# Substitutions in a nanobody against a YCII-related domain protein

Target, a YCII-related domain-containing protein from the Terrabacteria group: MQFDRFTITLLVLRPDAPELDEAAADALQDAHMAHLADLHEAGHLLAAGPLLGDPDRRFRGLSILNVDPERARALKEDDPAVRAGLYTIEAYPWIVPGGAMAFSPARFPRSMADARSVSSTDGREE

Starting nanobody, numbered sequentially: QVQLQESGGGLVQAGGSLRLSCAASGRTFDILQMGWFRQAPGKEREFVAAVVWSDGSTYNADSVKGRFTISRDNAKNTVSLQMNSLKPEDTAVYYCAAERYFFGAGRPYQYWGQGTQVTVSS

Here is the predicted structure of the unmutated complex.
């Protein structure tokens, strides 16, 4: 059996993460989304999304990258949310059976406003 | 801003059932999940259940598994909590809460309703 190799990164909420008012949180959210979109356009980031089900909500996000863990950590250290002191990064190699994963070519949204238009694949409002 | 309004609280006998509802309005397009929390007098607020906005997946606290069911009504932008086999220890103010869709900005569950009282008599 052959395997495909990826890197999983986790964003983990710091105990000392700053509280942000809504406007600051919105701005940081947009900057964070733009960073993810940059990594996706560069071919490094394959998938990203929030993690759920964790009762204390400490694990906030997961990304799948096609670079090794040290490279993935370096790329994620430039994330505005990480630089703002919200998160630490964990990075792990992840292997799956060859061909088990397919990743959509769809572009990542760069802001919350962009995400509203992207949720409509034909321009339809959601 | 997301506005949340709970309804359906009240007095019920132990072993009985009650259904809570929460209607969301305002900036609802970026909601990741909605949930219910509860707080009994003199106790910390605790998680009860959550439902993921996009696919309806649910998560329940161990203390209510098998008894409470959270669900989402797609047409009404509403979440509900069906509470069965109620016990006196379920007595609390129940709060609806919503968490925005984003990967790392801000706190979990940014929006809260005013709460609705549930009282379970023995």
């Amino acid at each position: 059996m052959q395997f495909d190799r990826f890197t999983i990164t986790l964003l983990v909420l710091r105990p000392d993460a700053p509280e942000l008012d809504e406007a600051a949180a919105d701005a940081l959210q947009d900057a964070h989304m733009a960073h993810l979109a940059d990594l996706h356009e560069a071919g490094h980031l394959l998938a990203a999304g929030p993690l759920l089900g964790d009762p204390d909500r400490r694990f906030r996000g997961l990304s799948i990258l096609n670079v090794d863990p040290e490279r993935a950590r370096a790329l994620k250290e430039d994330d505005p949310a990480v630089r703002a002191g919200l998160y630490t990064i964990e990075a792990y190699p992840w292997i799956v059976p060859g061909g088990a994963m397919a990743f959509s070519p769809a572009r990542f949204p760069r802001s919350m406003a962009d995400a509203r238009s992207v949720s409509s694949t034909d321009g339809r409002e959601e | 801003q997301v506005q949340l309004q709970e309804s359906g609280g009240g007095l019920v006998q132990a072993g009985g059932s009650l259904r809570l509802s929460c209607a969301a309005s305002g900036r609802t397009f970026d909601i990741l999940q909605m949930g219910w929390f509860r707080q009994a007098p003199g106790k910390e607020r605790e998680f009860v259940a959550a439902v993921v906005w996009s696919d309806g997946s649910t998560y329940n606290a161990d203390s209510v598994k098998g008894r409470f069911t959270i669900s989402r009504d797609n047409a009404k932008n509403t979440v509900s909590l069906q509470m069965n086999s109620l016990k006196p220890e379920d007595t609390a103010v129940y709060y609806c809460a919503a968490e925005r869709y984003f990967f790392g900005a801000g706190r979990p569950y940014q929006y809260w309703g005013q709460g609705t009282q549930v009282t379970v008599s023995s």

The target site combines helical residues (E22, D26, Q29, H32, M112, R116), strand residues (P50, R60, Y87) and loops (E19, L52, R57). The starting binder meets it mainly through CDR3, which includes positions 99 to 111, with support from CDR1 and CDR2.

All structures and effects on binding here come from prediction, not laboratory measurement. Each step modifies the incumbent, the best design so far.

## Step 1: F29V, F103L

The takeaway for F29V and F103L: predicted binding holds steady. In CDR1, valine keeps the contact with target R116. In CDR3, F103 lies against target H32, L36 and P50, whereas leucine keeps H32, reaches L28 and Y87, and forms a backbone hydrogen bond to Q29. The exchange looks even, and the starting design stays.

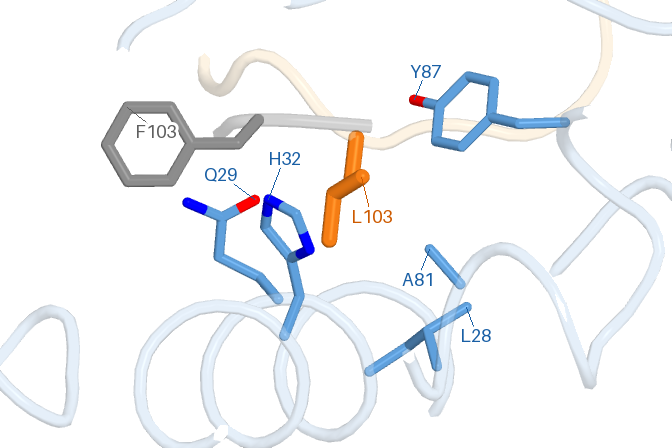
F103L near target Q29, H32 and Y87, with the old side chain gray, the new one orange and target residues blue. Here and below, any dashes link polar atoms that lie close in one sampled model; a bond that most other predictions lack is treated as absent in the text.

## Step 2: F103I, R107K, Y109H

As for F103I, R107K and Y109H, the binder is predicted to end up binding far worse. The substitutions alter the large hydrophobic contact at 103, the salt bridge to target E19 and the ring against target R57. No reliable pose emerges, so the cause is unclear. The incumbent stays.

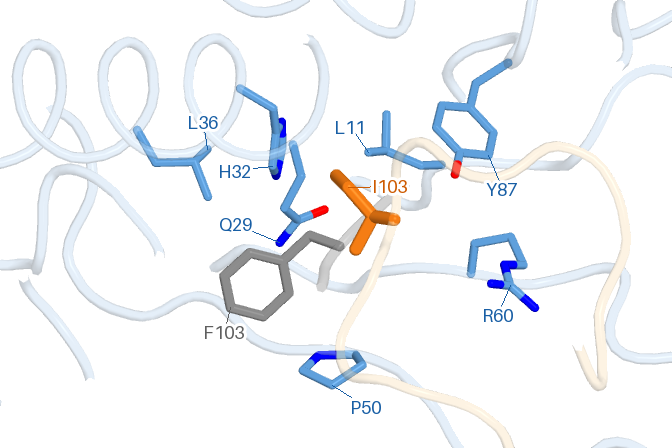
F103I with target Q29, H32, L36 and P50.

## Step 3: I31L, F102D, F103I

Against the incumbent, I31L, F102D and F103I raise predicted affinity, and all are carried forward. I103 nestles among target L11, H32 and Y87, with backbone hydrogen bonds to Q29 and Y87. D102 trades a contact with target Q29 for A25, but sits near the like-charged D26. Position 31 makes no lasting contact with either side chain. The new hydrogen bonds may outweigh the repulsion, though step 2 shows that F103I does not ensure a gain.

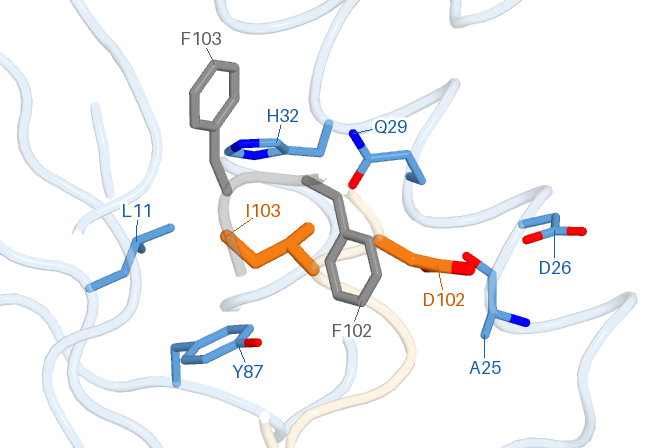
F103I and F102D with target A25, D26, Q29, H32 and Y87.

## Step 4: D30N, G104L, Y109S

For D30N, G104L and Y109S, the prediction is that binding deteriorates sharply, and they are dropped. In the incumbent, D30 touches target M112, Y109 touches P55, and G104 skims A25, L28 and Q29. Leucine may not fit where glycine sits, but without a trustworthy pose that remains a guess.

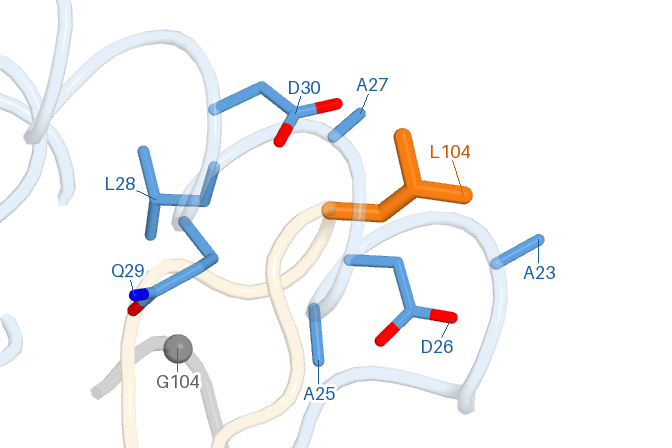
G104L laid onto the incumbent's pose, beside target A25, L28 and Q29.

## Step 5: F29L, Y101F, R107K

With F29L, Y101F and R107K, the modelled binder binds about as well as before. L29 loses target R116, F101 keeps P50 and M112, and position 107 still only grazes L13 and R60. The hydroxyl at 101 seems dispensable here. The incumbent stays.

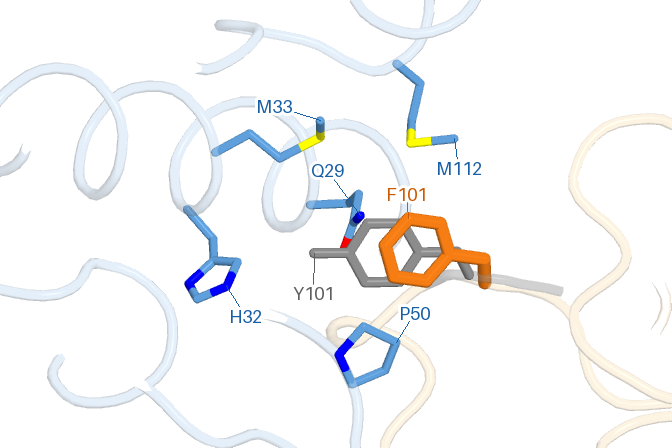
Y101F with target P50 and M112.

## Step 6: D102P, G104Q

Relative to the incumbent, D102P and G104Q lower predicted affinity and are discarded. P102 leaves target A25 and D26 for P50 and a backbone hydrogen bond to R60, while Q104 only brushes R60. Binder I103 loses target L11, and G106 loses its bond to R60. Adding a rigid proline and removing a flexible glycine probably reshapes the loop.

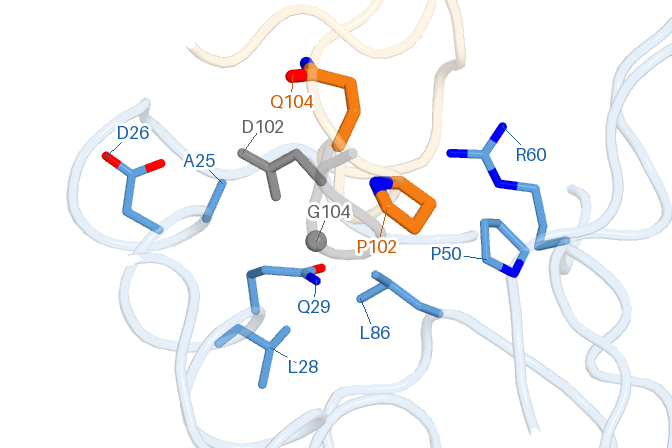
D102P and G104Q with target A25, D26, P50 and R60.

## Step 7: Y59S, D102N, G106S

The takeaway for Y59S, D102N and G106S: predicted binding improves, giving a new incumbent. N102 stays against target A25 and replaces repulsion from D26 with a hydrogen bond, a plausible source of the gain. S106 retains the backbone bond to target R60, binder A105 adds another, and R107 forms a salt bridge with target E19. In CDR2, S59 gives up target G53, a loss the combination tolerates.

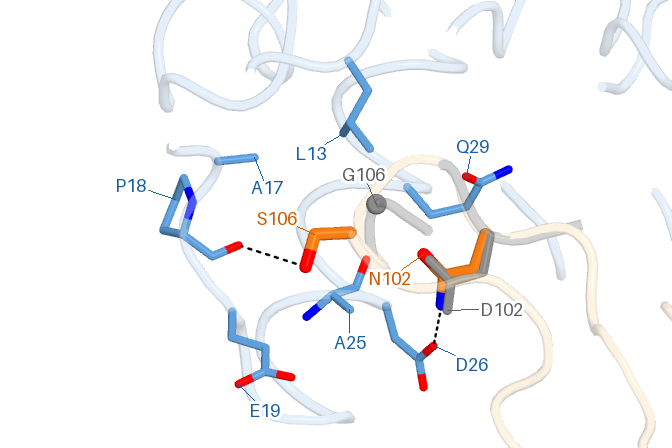
G106S and D102N with target P18, E19, A25 and D26.

## Step 8: F29V, Y109L, Y111V

As for F29V, Y109L and Y111V, modelled binding ends up far worse, and the incumbent stays. V29 leaves target M112 and R116, L109 makes only glancing contacts, and V111 cannot replace tyrosine's hydrogen bond to target E22. The pose moves, and binder R27 loses its salt bridge to target D26. F29V was tolerated in step 1, which casts suspicion on the tyrosine substitutions or the combination.

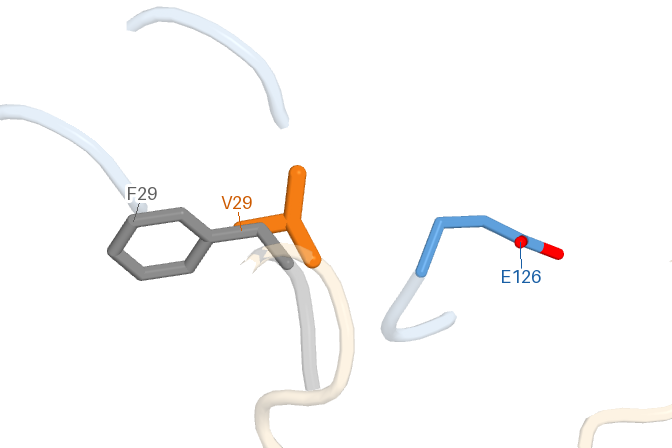
F29V with target E126, the old binder laid onto the new pose.

## Step 9: R100Y, S106T, Y111W

With the incumbent as baseline, R100Y, S106T and Y111W reduce predicted affinity and are not kept. Y100 forfeits salt bridges to target E22 and D26, and W111 loses the hydrogen bond to E22. T106 keeps its bond to target R60 and adds contact with L13 and L86, apparently too little to offset losses on the acidic helix.

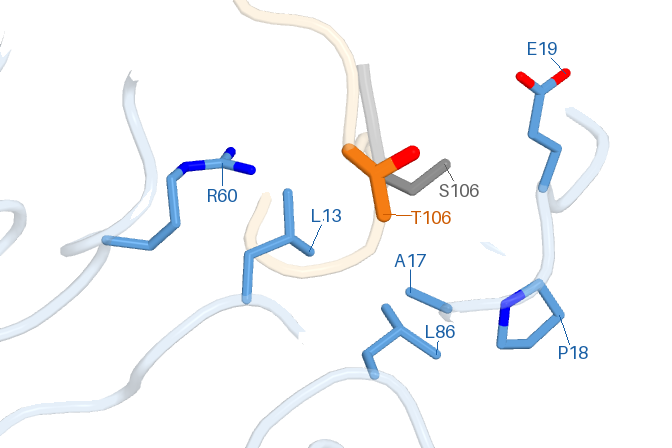
S106T with target L13, R60 and L86.

## Step 10: R27H, A105I, P108E

The prediction for R27H, A105I and P108E is that binding deteriorates greatly, so the incumbent stays. The original residues supply a salt bridge to target D26, a backbone bond to R60 and contact with R57, respectively. Histidine is mostly uncharged and isoleucine may crowd the loop, but the pose is too uncertain to confirm either explanation.

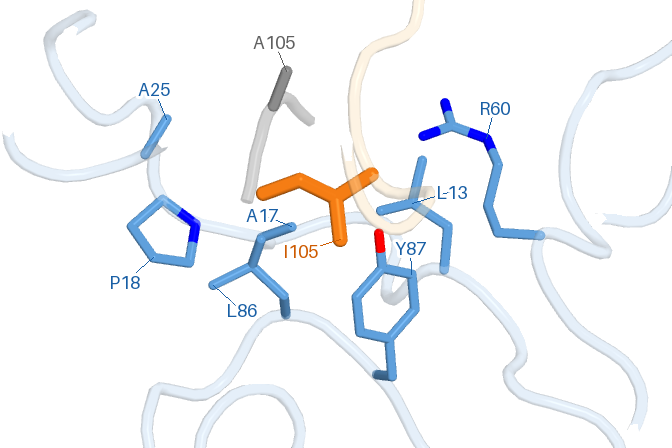
A105I laid onto the incumbent's pose, near target L13, R60 and L86.

## Step 11: F29Y, Y101N, I103V

With F29Y, Y101N and I103V, the binder is expected to bind about as well as before, and the incumbent stays. Y29 keeps target R116 but loses M112. N101 still touches target P50 and gains a backbone bond to Q29. V103 trades target L11 for A81 and preserves both backbone bonds, suggesting that these matter more than side-chain bulk.

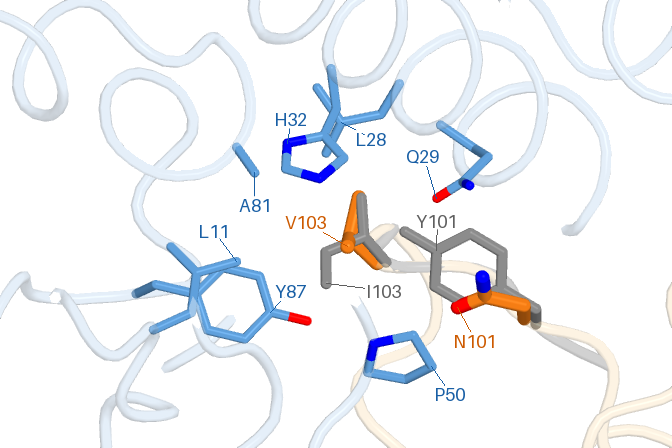
I103V and Y101N with target Q29, H32, P50, A81 and Y87.

## Step 12: D30R, Y101I, N102K

Against the incumbent, D30R, Y101I and N102K lower predicted affinity sharply and are dropped. R30 gains a salt bridge to target E126, and K102 pairs with E22 and D26. However, I101 loses target P50 and scarcely reaches Q29, and binder R107 no longer rests against target E19. These contacts do not explain so large a drop, but extra salt bridges evidently guarantee nothing.

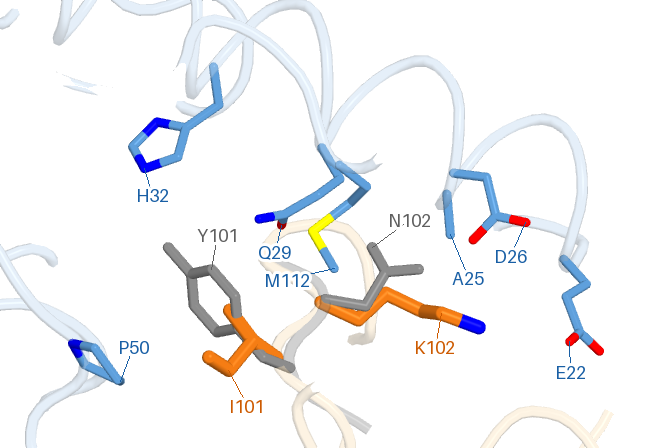
N102K and Y101I with target E22, D26, Q29 and P50.

## Step 13: Y101F, N102F, I103F

The takeaway for Y101F, N102F and I103F: predicted binding deteriorates badly, and none is kept. The pose changes, with F101 moving to target A25 and D26 and F102 to P50. Position 102 loses its hydrogen bond to target D26, 103 loses its bonds to Q29 and Y87, and 105 loses its bond to R60. Y101F was tolerated in step 5, so the rings at 102 and 103 are likelier causes.

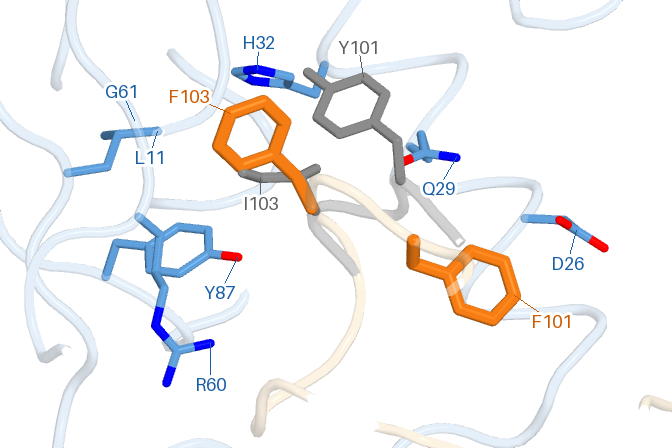
I103F and Y101F with target L11, D26, Q29, H32 and Y87.

## Step 14: Y101F, I103T, S106N

As for Y101F, I103T and S106N, the modelled binder ends up binding worse, and the incumbent stays. F101 lies against target P50 and M112. T103 keeps its backbone bonds and adds a hydrogen bond to target Q29, but loses L11. N106 abandons target R60 for A17, P18 and E19, while binder R107 loses its close fit against E19. The lost R60 bond, or polarity at 103, may be the cost.

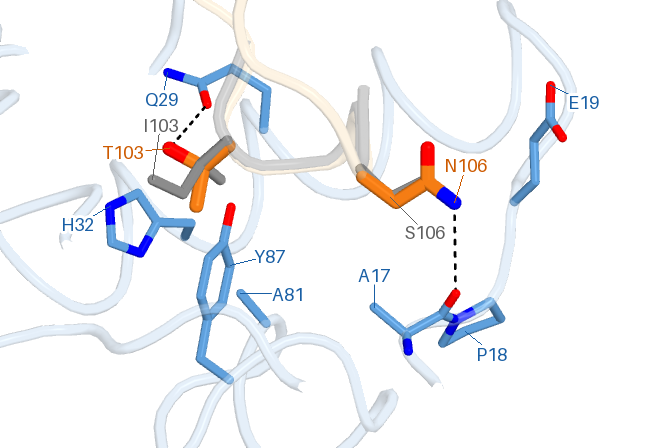
I103T and S106N with target A17, P18, E19, Q29 and Y87.

## Step 15: I103A, R107K

Compared with the incumbent, I103A and R107K raise predicted affinity, and both are carried forward. A103 gives up target L11 but retains H32 and the backbone bonds to Q29 and Y87. K107 preserves the salt bridge to target E19, and binder Y101 gains contact with target M112. A smaller residue at 103 may let the loop settle more easily, though neither substitution is tested alone.

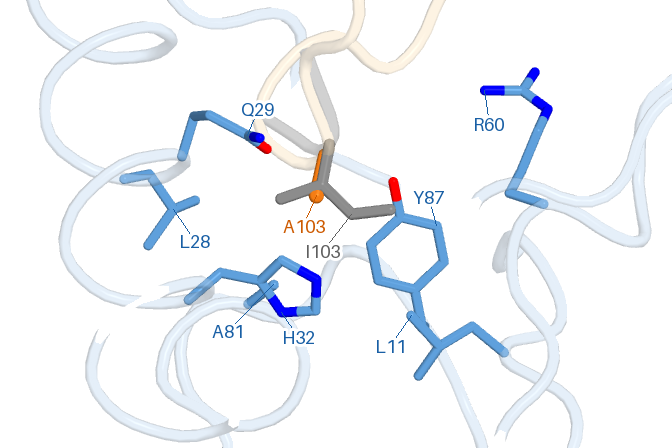
I103A with target L11, Q29, H32 and Y87.

## Step 16: F29K, K107Q

For F29K and K107Q, predicted binding deteriorates, and the incumbent stays. K29 loses target M112 and hardly meets the like-charged R116, while neutral Q107 gives up the salt bridge to E19. Binder D30 gains a salt bridge to target R116, apparently without making up the difference.

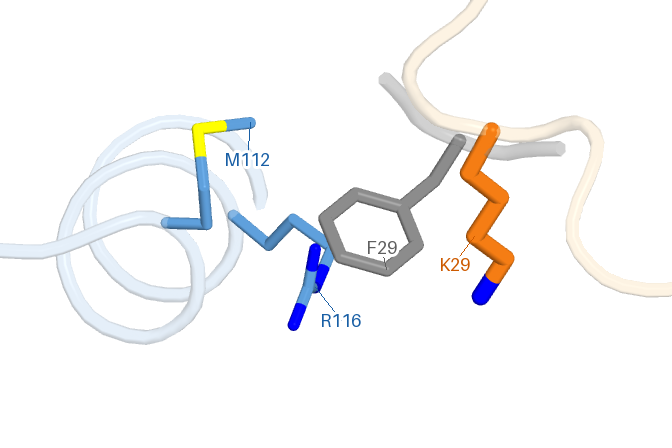
F29K with target M112 and R116.

## The best design

The step 15 design is the best overall, with a confidently modelled interface and far better predicted binding than the start. It carries I31L, Y59S, F102N, F103A, G106S and R107K.

Final sequence: QVQLQESGGGLVQAGGSLRLSCAASGRTFDLLQMGWFRQAPGKEREFVAAVVWSDGSTSNADSVKGRFTISRDNAKNTVSLQMNSLKPEDTAVYYCAAERYNAGASKPYQYWGQGTQVTVSS

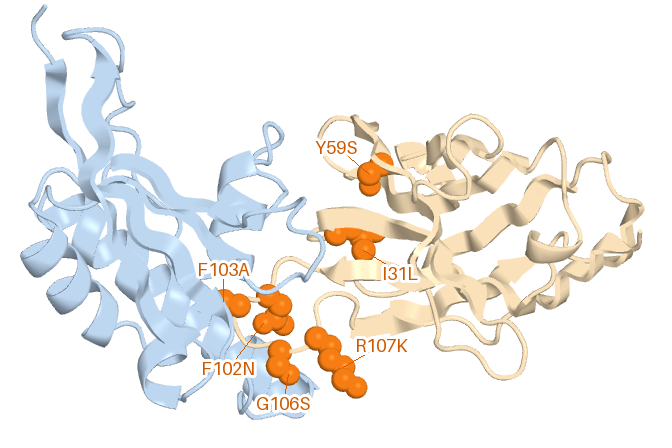
The final complex, with the target pale blue, the binder pale orange and side chains that differ from the start as orange spheres.

## What this target wants

Because substitutions came in groups, these preferences are inferences. The predictions favor a compact CDR3 tip held by backbone hydrogen bonds, from binder 103 to target Q29 and Y87 and from 105 and 106 to R60. That suggests a small nonpolar residue at 103, glycine at 104, alanine at 105 and serine at 106.

Around the tip, they favor complementary chemistry: arginines at binder 27 and 100 and a neutral asparagine at 102 facing target D26, a positive residue at 107 for E19, tyrosine at 111 for E22, and glutamate at 99 for R57. Binder F29, L32, V52 and Y101 cover the target's nonpolar P50, L52 and M112, although 29 and 101 tolerate some variation.

The predictions disfavor bulk at 104 and 105, paired aromatic rings at 102 and 103, removing partners of the target's acidic residues, and adding charges at the expense of existing fit.